# Editing a nanobody against a Geobacter DUF3244 protein

The target is a DUF3244 domain-containing protein from Geobacter, or possibly one domain of it. The binder is a 112-residue nanobody, numbered sequentially rather than by an antibody scheme.

Target sequence: MNTWIKWLPVFLLTIGLATGQAAMAATAWVSVPSTPDISGKVTITGGNLATGSQVTVQIVDPNGTATRQVETADNSGAIRVEFLPGMPGGYLVTVIDQGGNEIGKGSFGYSK

Starting design: EVQLVESGGGLVQAGGSLRLSCVASGIISDDTILAWYRQPPGNERDWVATIYGDETVYADSVKGRFTVSRDNAKNTLYLQMNSLEPEDTATYYCWDGRRGIWGQGTLVTVSS

The two are predicted to dock like this:
Amino acid sequence: MNTWIKWLPVFLLTIGLATGQAAMAATAWVSVPSTPDISGKVTITGGNLATGSQVTVQIVDPNGTATRQVETADNSGAIRVEFLPGMPGGYLVTVIDQGGNEIGKGSFGYSK
Amino acid sequence: EVQLVESGGGLVQAGGSLRLSCVASGIISDDTILAWYRQPPGNERDWVATIYGDETVYADSVKGRFTVSRDNAKNTLYLQMNSLEPEDTATYYCWDGRRGIWGQGTLVTVSS
Repeated sequence: MNTWIKWLPVFLLTIGLATGQAAMAATAWVSVPSTPDISGKVTITGGNLATGSQVTVQIVDPNGTATRQVETADNSGAIRVEFLPGMPGGYLVTVIDQGGNEIGKGSFGYSK
Repeated sequence: EVQLVESGGGLVQAGGSLRLSCVASGIISDDTILAWYRQPPGNERDWVATIYGDETVYADSVKGRFTVSRDNAKNTLYLQMNSLEPEDTATYYCWDGRRGIWGQGTLVTVSS
């Protein structure tokens, strides 16, 4: 969901009209590459999000430090985040909607 | 104060297997980031593997040979090491990312 229509405090929240948004929420996806690309970047993508919805992309580095970025789905229902890992180790990615629900997760490893 | 204690290290011939354990004195749960690192003699500490929830990530040098796992009921992290090579010789440390603490290490020596 999670953009509320101000006049509808319940789930129909949906507002909108239920049809498209419920189906899009059921099929939202996230993709996390397992290693950085040749430029050293990891590009995290997602799709089938409601247009204009916000998600939080959390990346936990090898020392356990979390970075969180708020991303807004574009007119195609897509998000794209580029991340440049700075230290060797395992990184964990979680994408969370505004209601606190996990949309998707993944991980990548960076070796020196 | 929470402590991590590694065990299972020792001398093993190349091609052999060894299972390391790391017991925590505090609770380990699905949201605990646990990792194995190793420090070869005279070298820097290198990342080996990470487990967080059901996600596992491995350094390229150990993929397919090492498996990280955990048993929350026993507050224990494991590293199963197969097809050991002399280059795997190191002191192995476990690390708890939630608490920011290291174990004392267990020495693994792989002979030719």

The starting design meets the target through its framework and two of its binding loops, CDR2 and CDR3. In the framework, Trp47 lies against the target's Gly89, Gly90 and Gly109, and Asp46 forms a salt bridge with the target's Lys112. In CDR2, Tyr52, Glu55 and Val57 rest on the target's Leu92, Lys105 and Gly90, respectively. In CDR3, Trp95 meets the target's loop residue Asn63.

All structures and binding changes here come from a computational model's assessment of predicted interfaces, not from measurement. Each variant adds one edit to the running best, initially the starting design, and is compared with it.

Variant 1. Changing isoleucine 33 to aspartate in CDR1 is predicted to weaken binding. Ile33 lightly contacts the target's Val60, Gly64 and Leu92, and with Asp33 the model cannot place the binder reliably. A carboxylate is probably costly beside these nonpolar residues, which offer nothing to replace the water around it. Ile33 stays.

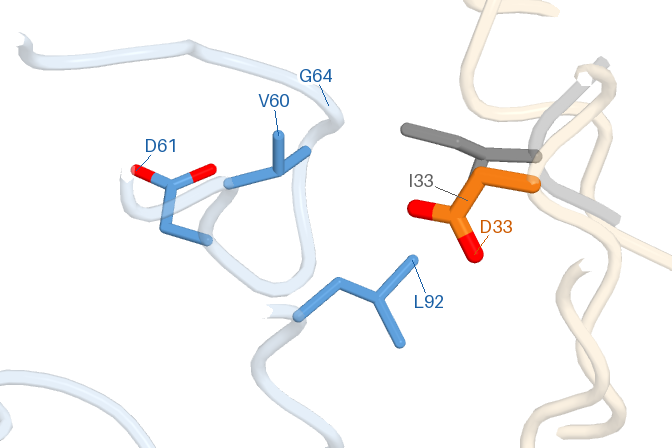
Isoleucine 33 to aspartate near the target's Val60, Asp61, Gly64 and Leu92, with the old side chain gray, the new one orange and target residues blue. Throughout, dashed lines are the polar contacts of just the one model drawn; only those that persist from model to model count as bonds in the text.

Variant 2. With tyrosine 52 to glutamate in CDR2, the design is less likely to bind, by the model. The tyrosine rests against the target's Leu92, whereas the glutamate variant has no dependable binding position. Trading a broad aromatic ring for a charge plausibly removes useful hydrophobic contact. The edit is dropped.

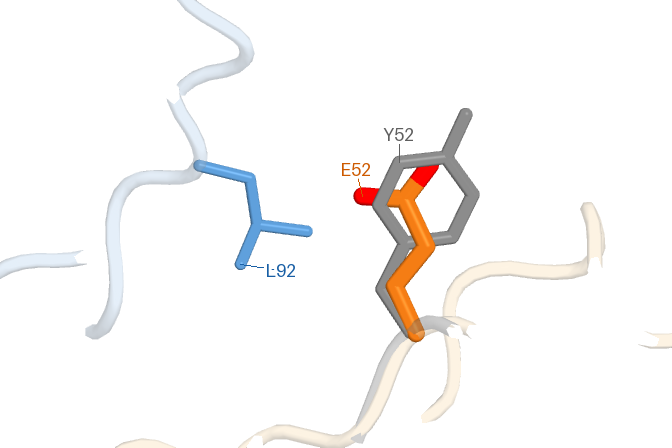
Tyrosine 52 to glutamate beside the target's Leu92, with the variant laid onto the earlier pose.

Variant 3. Threonine 56 to glutamate, also in CDR2, leaves predicted binding about the same. Thr56 grazes the target's Ser107, while Glu56 makes no lasting contact, and the binder's neighboring Glu55 gains contact with the target's Leu92. Side chain 56 seems to contribute little, and the running best is unchanged.

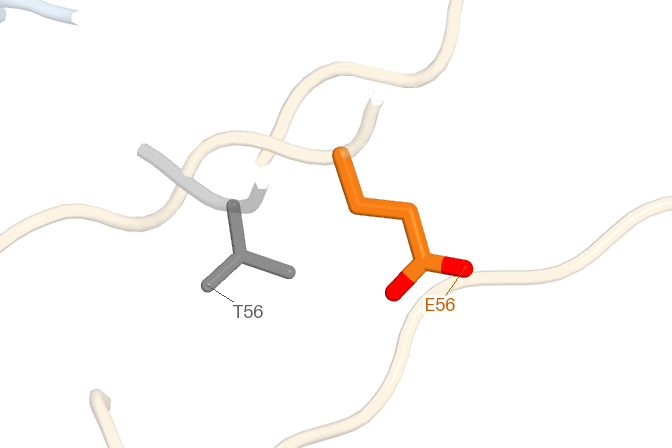
Threonine 56 to glutamate, with no target residue close enough to draw.

Variant 4. For threonine 50 to leucine in CDR2, the predicted effect is negative. Thr50 just reaches the target's Gly90, and with leucine the model finds no convincing arrangement of the pair. The larger side chain may not fit so near the target's strand. Thr50 is retained.

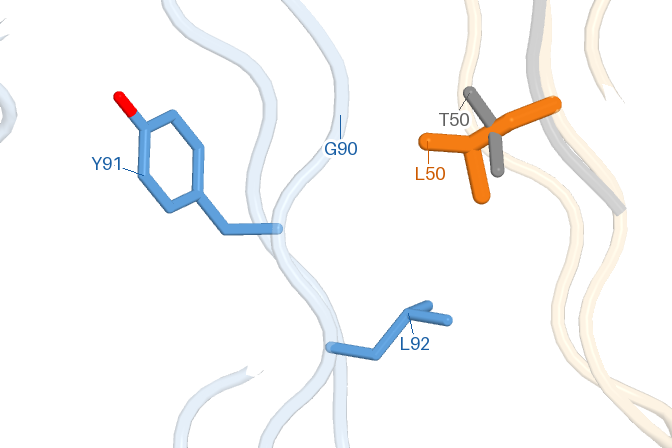
Threonine 50 to leucine near the target's Gly90, Tyr91 and Leu92, with the variant laid onto the earlier pose.

Variant 5. Glycine 100 to lysine in CDR3 is expected to enhance affinity. The glycine has no consistent contact with the target, but the lysine reaches the edge of the target's Asn63. Its length and positive tip may suit this polar loop, although so light a contact is only a partial explanation. This variant becomes the running best.

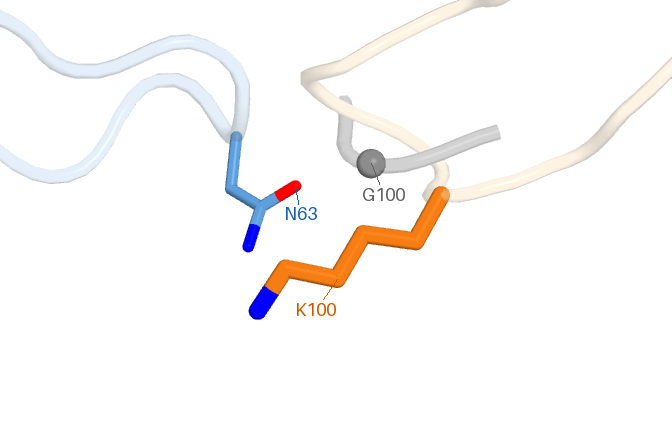
Glycine 100 to lysine beside the target's Asn63.

Variant 6. Predicted binding is stronger with glycine 97 to alanine in CDR3. Gly97 only skims the target's Pro62 and Asn63, whereas Ala97 sits snugly against Asn63. Elsewhere, the binder's Ile33 settles onto the target's Leu92, Glu55 hydrogen-bonds to the target's Ser107, and Lys100 hydrogen-bonds to the backbone of Asn63. The methyl group may fill a small gap and steady the loop. Ala97 joins Lys100 in the running best.

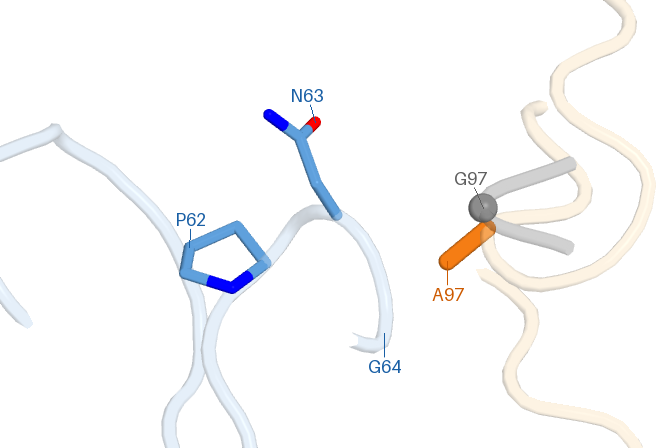
Glycine 97 to alanine beside the target's Pro62, Asn63 and Gly64.

Variant 7. Taking alanine 97 to isoleucine is expected to reduce affinity. Isoleucine still lies against the target's Asn63, but the binder's Trp95 loses a hydrogen bond it makes in the running best to the backbone of the target's Pro62. The site appears to have room for a methyl group, while a bulky branched chain disturbs its neighbors. Ala97 remains.

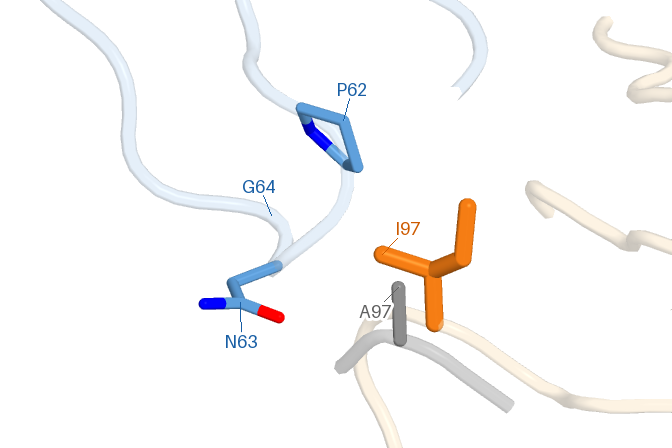
Alanine 97 to isoleucine beside the target's Pro62, Asn63 and Gly64.

Variant 8. Lysine 100 to glutamate makes the design less likely to bind, by the model. The hydrogen bond to the backbone of the target's Asn63 disappears, and Glu100 finds no regular partner. Lysine can donate a hydrogen bond to a backbone carbonyl, as neither glutamate's carboxylate nor a missing side chain can, which may explain its predicted advantage over both glutamate and glycine. Lys100 is kept.

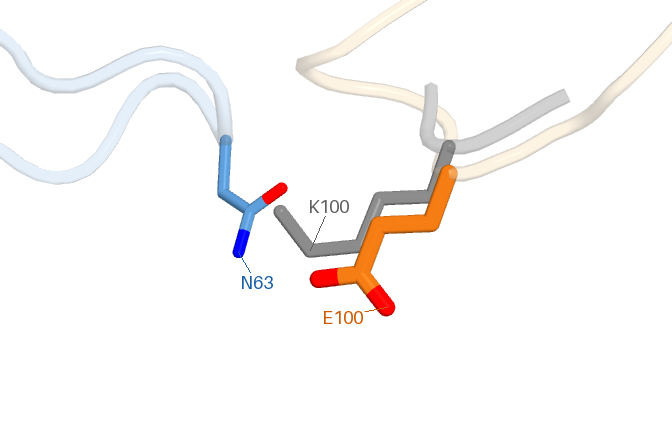
Lysine 100 to glutamate near the target's Asn63.

Variant 9. Threonine 56 to isoleucine has little effect on predicted binding. Both residues make only glancing contact with the target's Ser107. Polar, charged and hydrophobic side chains fare alike here, suggesting that this one lies largely outside the interface. The running best keeps Thr56.

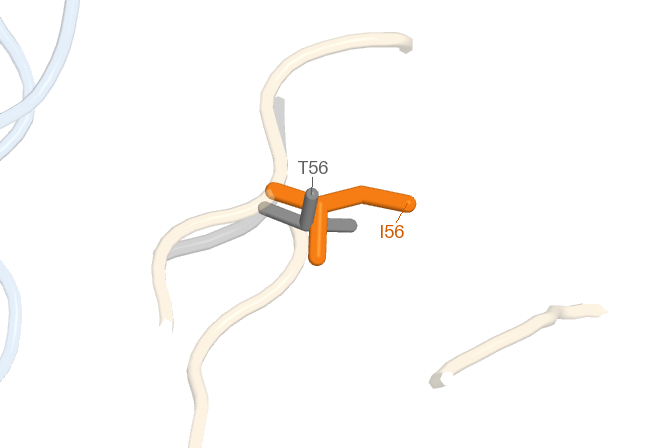
Threonine 56 to isoleucine, with no target residue near enough to show.

Variant 10. Changing threonine 50 to glutamine is predicted to weaken binding. In place of threonine's light contact with the target's Gly90, glutamine forms a hydrogen bond to the target's Ser107. However, the binder's Asp54 loses its salt bridge with the target's Lys105, Glu55 leaves the target's Gly106, and Trp95 loses its bond to the target's Pro62 backbone. Accommodating the longer side chain seems to cost more than the new bond repays, and the edit is dropped.

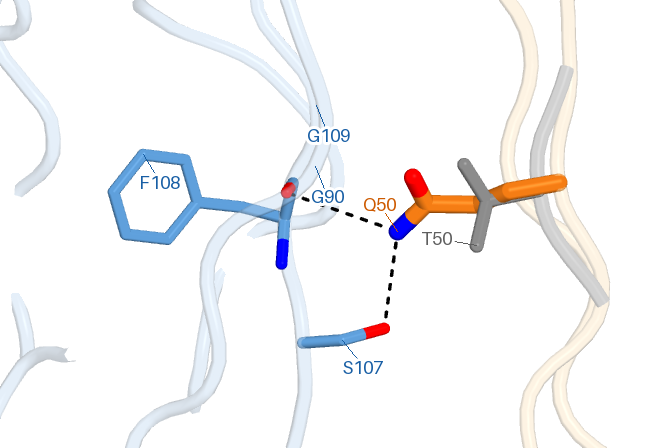
Threonine 50 to glutamine near the target's Gly90, Ser107, Phe108 and Gly109, with the old binder laid onto the new pose.

Variant 11. With threonine 50 to proline, predicted binding is much weaker. Where threonine brushes the target's Gly90, proline leaves the model unsure how the proteins meet. Proline restricts the backbone and removes its amide hydrogen, so it may distort the start of CDR2. Together with leucine and glutamine, it suggests a need for a compact residue that preserves the backbone's shape. Thr50 stays.

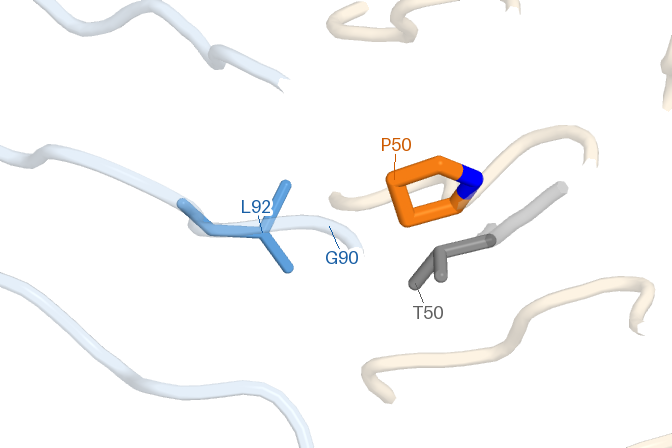
Threonine 50 to proline near the target's Gly90 and Leu92.

Variant 12. Aspartate 54 to serine in CDR2 leaves expected affinity essentially unchanged. The salt bridge with the target's Lys105 gives way to a faint contact with the same residue. Salt bridges exposed to water often contribute little, which may be the case here. The running best retains Asp54.

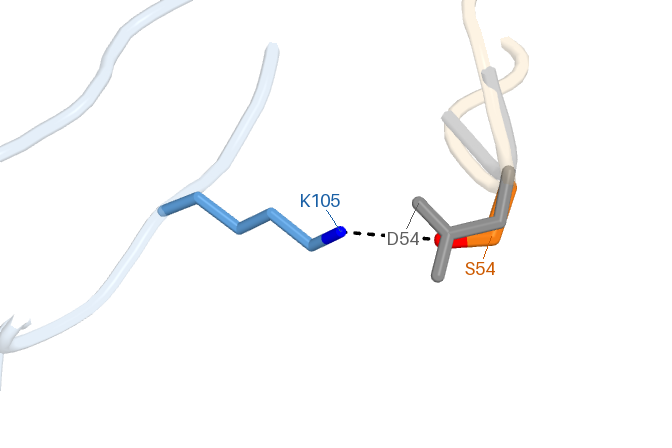
Aspartate 54 to serine beside the target's Lys105.

Variant 13. For alanine 59 to leucine in CDR2, the predicted effect is neutral. Either residue only grazes the target's Ser111, so the added hydrophobic bulk apparently finds nothing to cover. The edit is not carried forward.

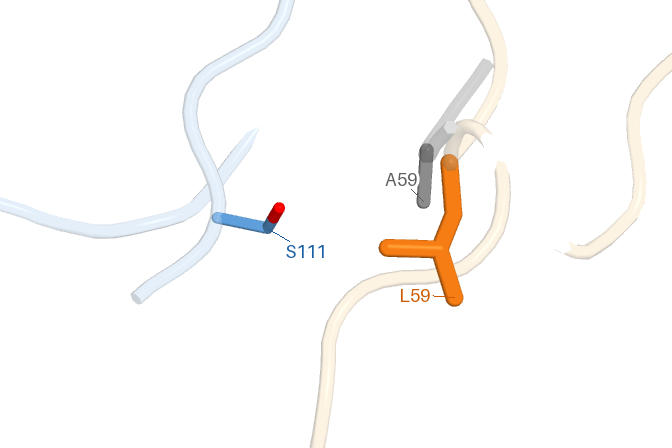
Alanine 59 to leucine near the target's Ser111.

Variant 14. Glutamate 55 to methionine in CDR2 is predicted to strengthen binding. Glu55 lies against the target's Lys105 and Gly106 and hydrogen-bonds to its Ser107. Met55 gives up that bond, keeps the other two contacts and adds one with the target's Leu92. A flexible nonpolar chain probably suits the leucine and the hydrocarbon stem of the lysine better than a carboxylate does. Met55 enters the running best.

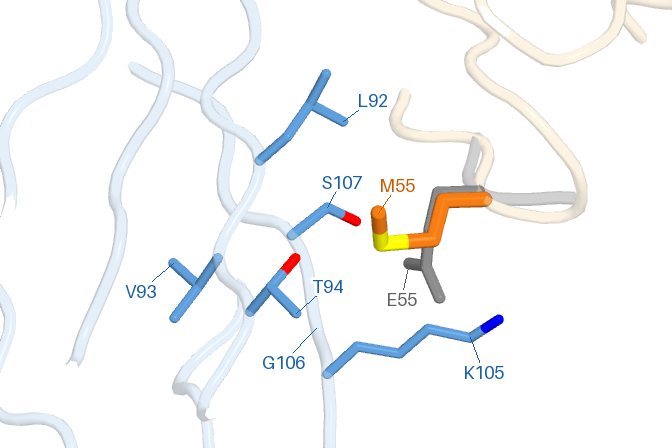
Glutamate 55 to methionine among the target's Leu92, Val93, Thr94, Lys105, Gly106 and Ser107.

Variant 15. After arginine 98 to threonine in CDR3, the design is about as likely to bind, by the model. Arginine's marginal contact with the target's Gly64 is lost and nothing replaces it, suggesting that it matters little. Arg98 remains.

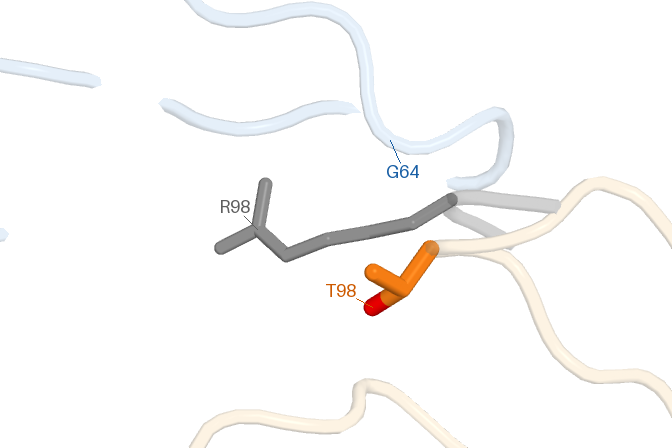
Arginine 98 to threonine near the target's Gly64.

Variant 16. Serine 29 to valine in CDR1 makes no appreciable difference to predicted binding. Neither residue engages the target consistently, so the change from polar to hydrophobic presumably has no surface to act on. Ser29 stays.

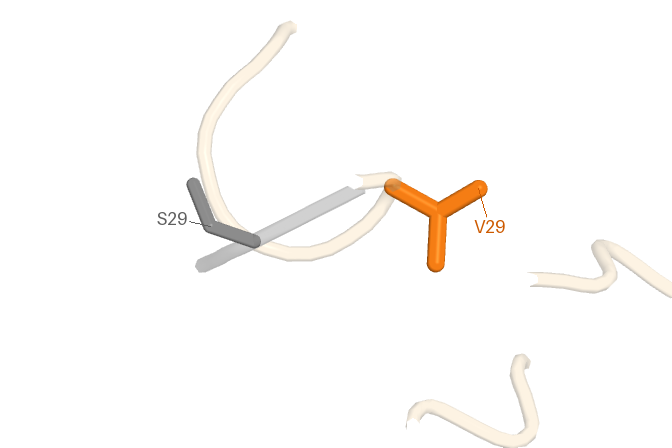
Serine 29 to valine, with the old binder laid onto the new pose and no target residue close enough to draw.

The best design overall is variant 14, which carries glutamate 55 to methionine, glycine 97 to alanine and glycine 100 to lysine. Its predicted binding is much stronger than the starting design's, though the model is only moderately confident of the interface.

Final design: EVQLVESGGGLVQAGGSLRLSCVASGIISDDTILAWYRQPPGNERDWVATIYGDMTVYADSVKGRFTVSRDNAKNTLYLQMNSLEPEDTATYYCWDARRKIWGQGTLVTVSS

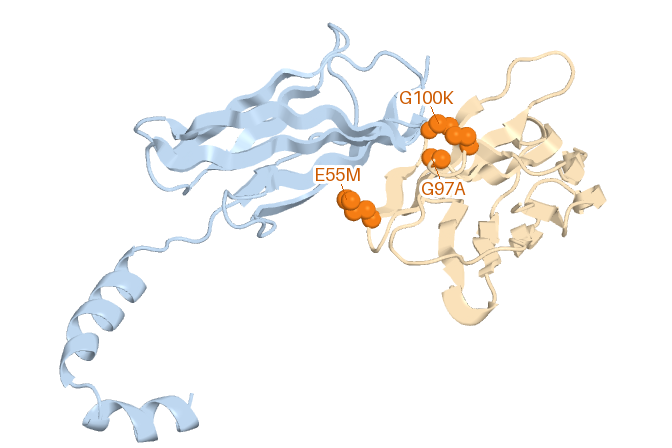
The final complex, with the target pale blue, the binder pale orange and the side chains that differ from the start as orange spheres.

On the target's strands, the predictions favor hydrophobic cover for Leu92, supplied by the binder's Ile33, Tyr52 and Met55. At all three positions, an acidic residue fares worse. The binder's Trp47 lies over the target's Gly89, Gly90 and Gly109, and Val57 meets the target's Ser107 and Phe108, though neither binder position is tested by an edit.

At the target's Pro62 and Asn63 loop, the predictions favor a close fit with hydrogen bonds to the backbone. That means a small alanine at binder position 97, a long, positively charged donor such as lysine at 100, and room for Trp95 to reach Pro62. They disfavor bulk at 97, glutamate at 100, and larger residues or especially proline in place of Thr50.

Binder positions 29, 54, 56, 59 and 98 tolerate the substitutions tried without a predicted gain, and Thr56 makes its final hydrogen bond to the target's Ser107 through its backbone. Overall, the predictions favor nonpolar contact around the target's Leu92 and an uncrowded fit at its Asn63 over adding polar bonds that displace neighboring contacts.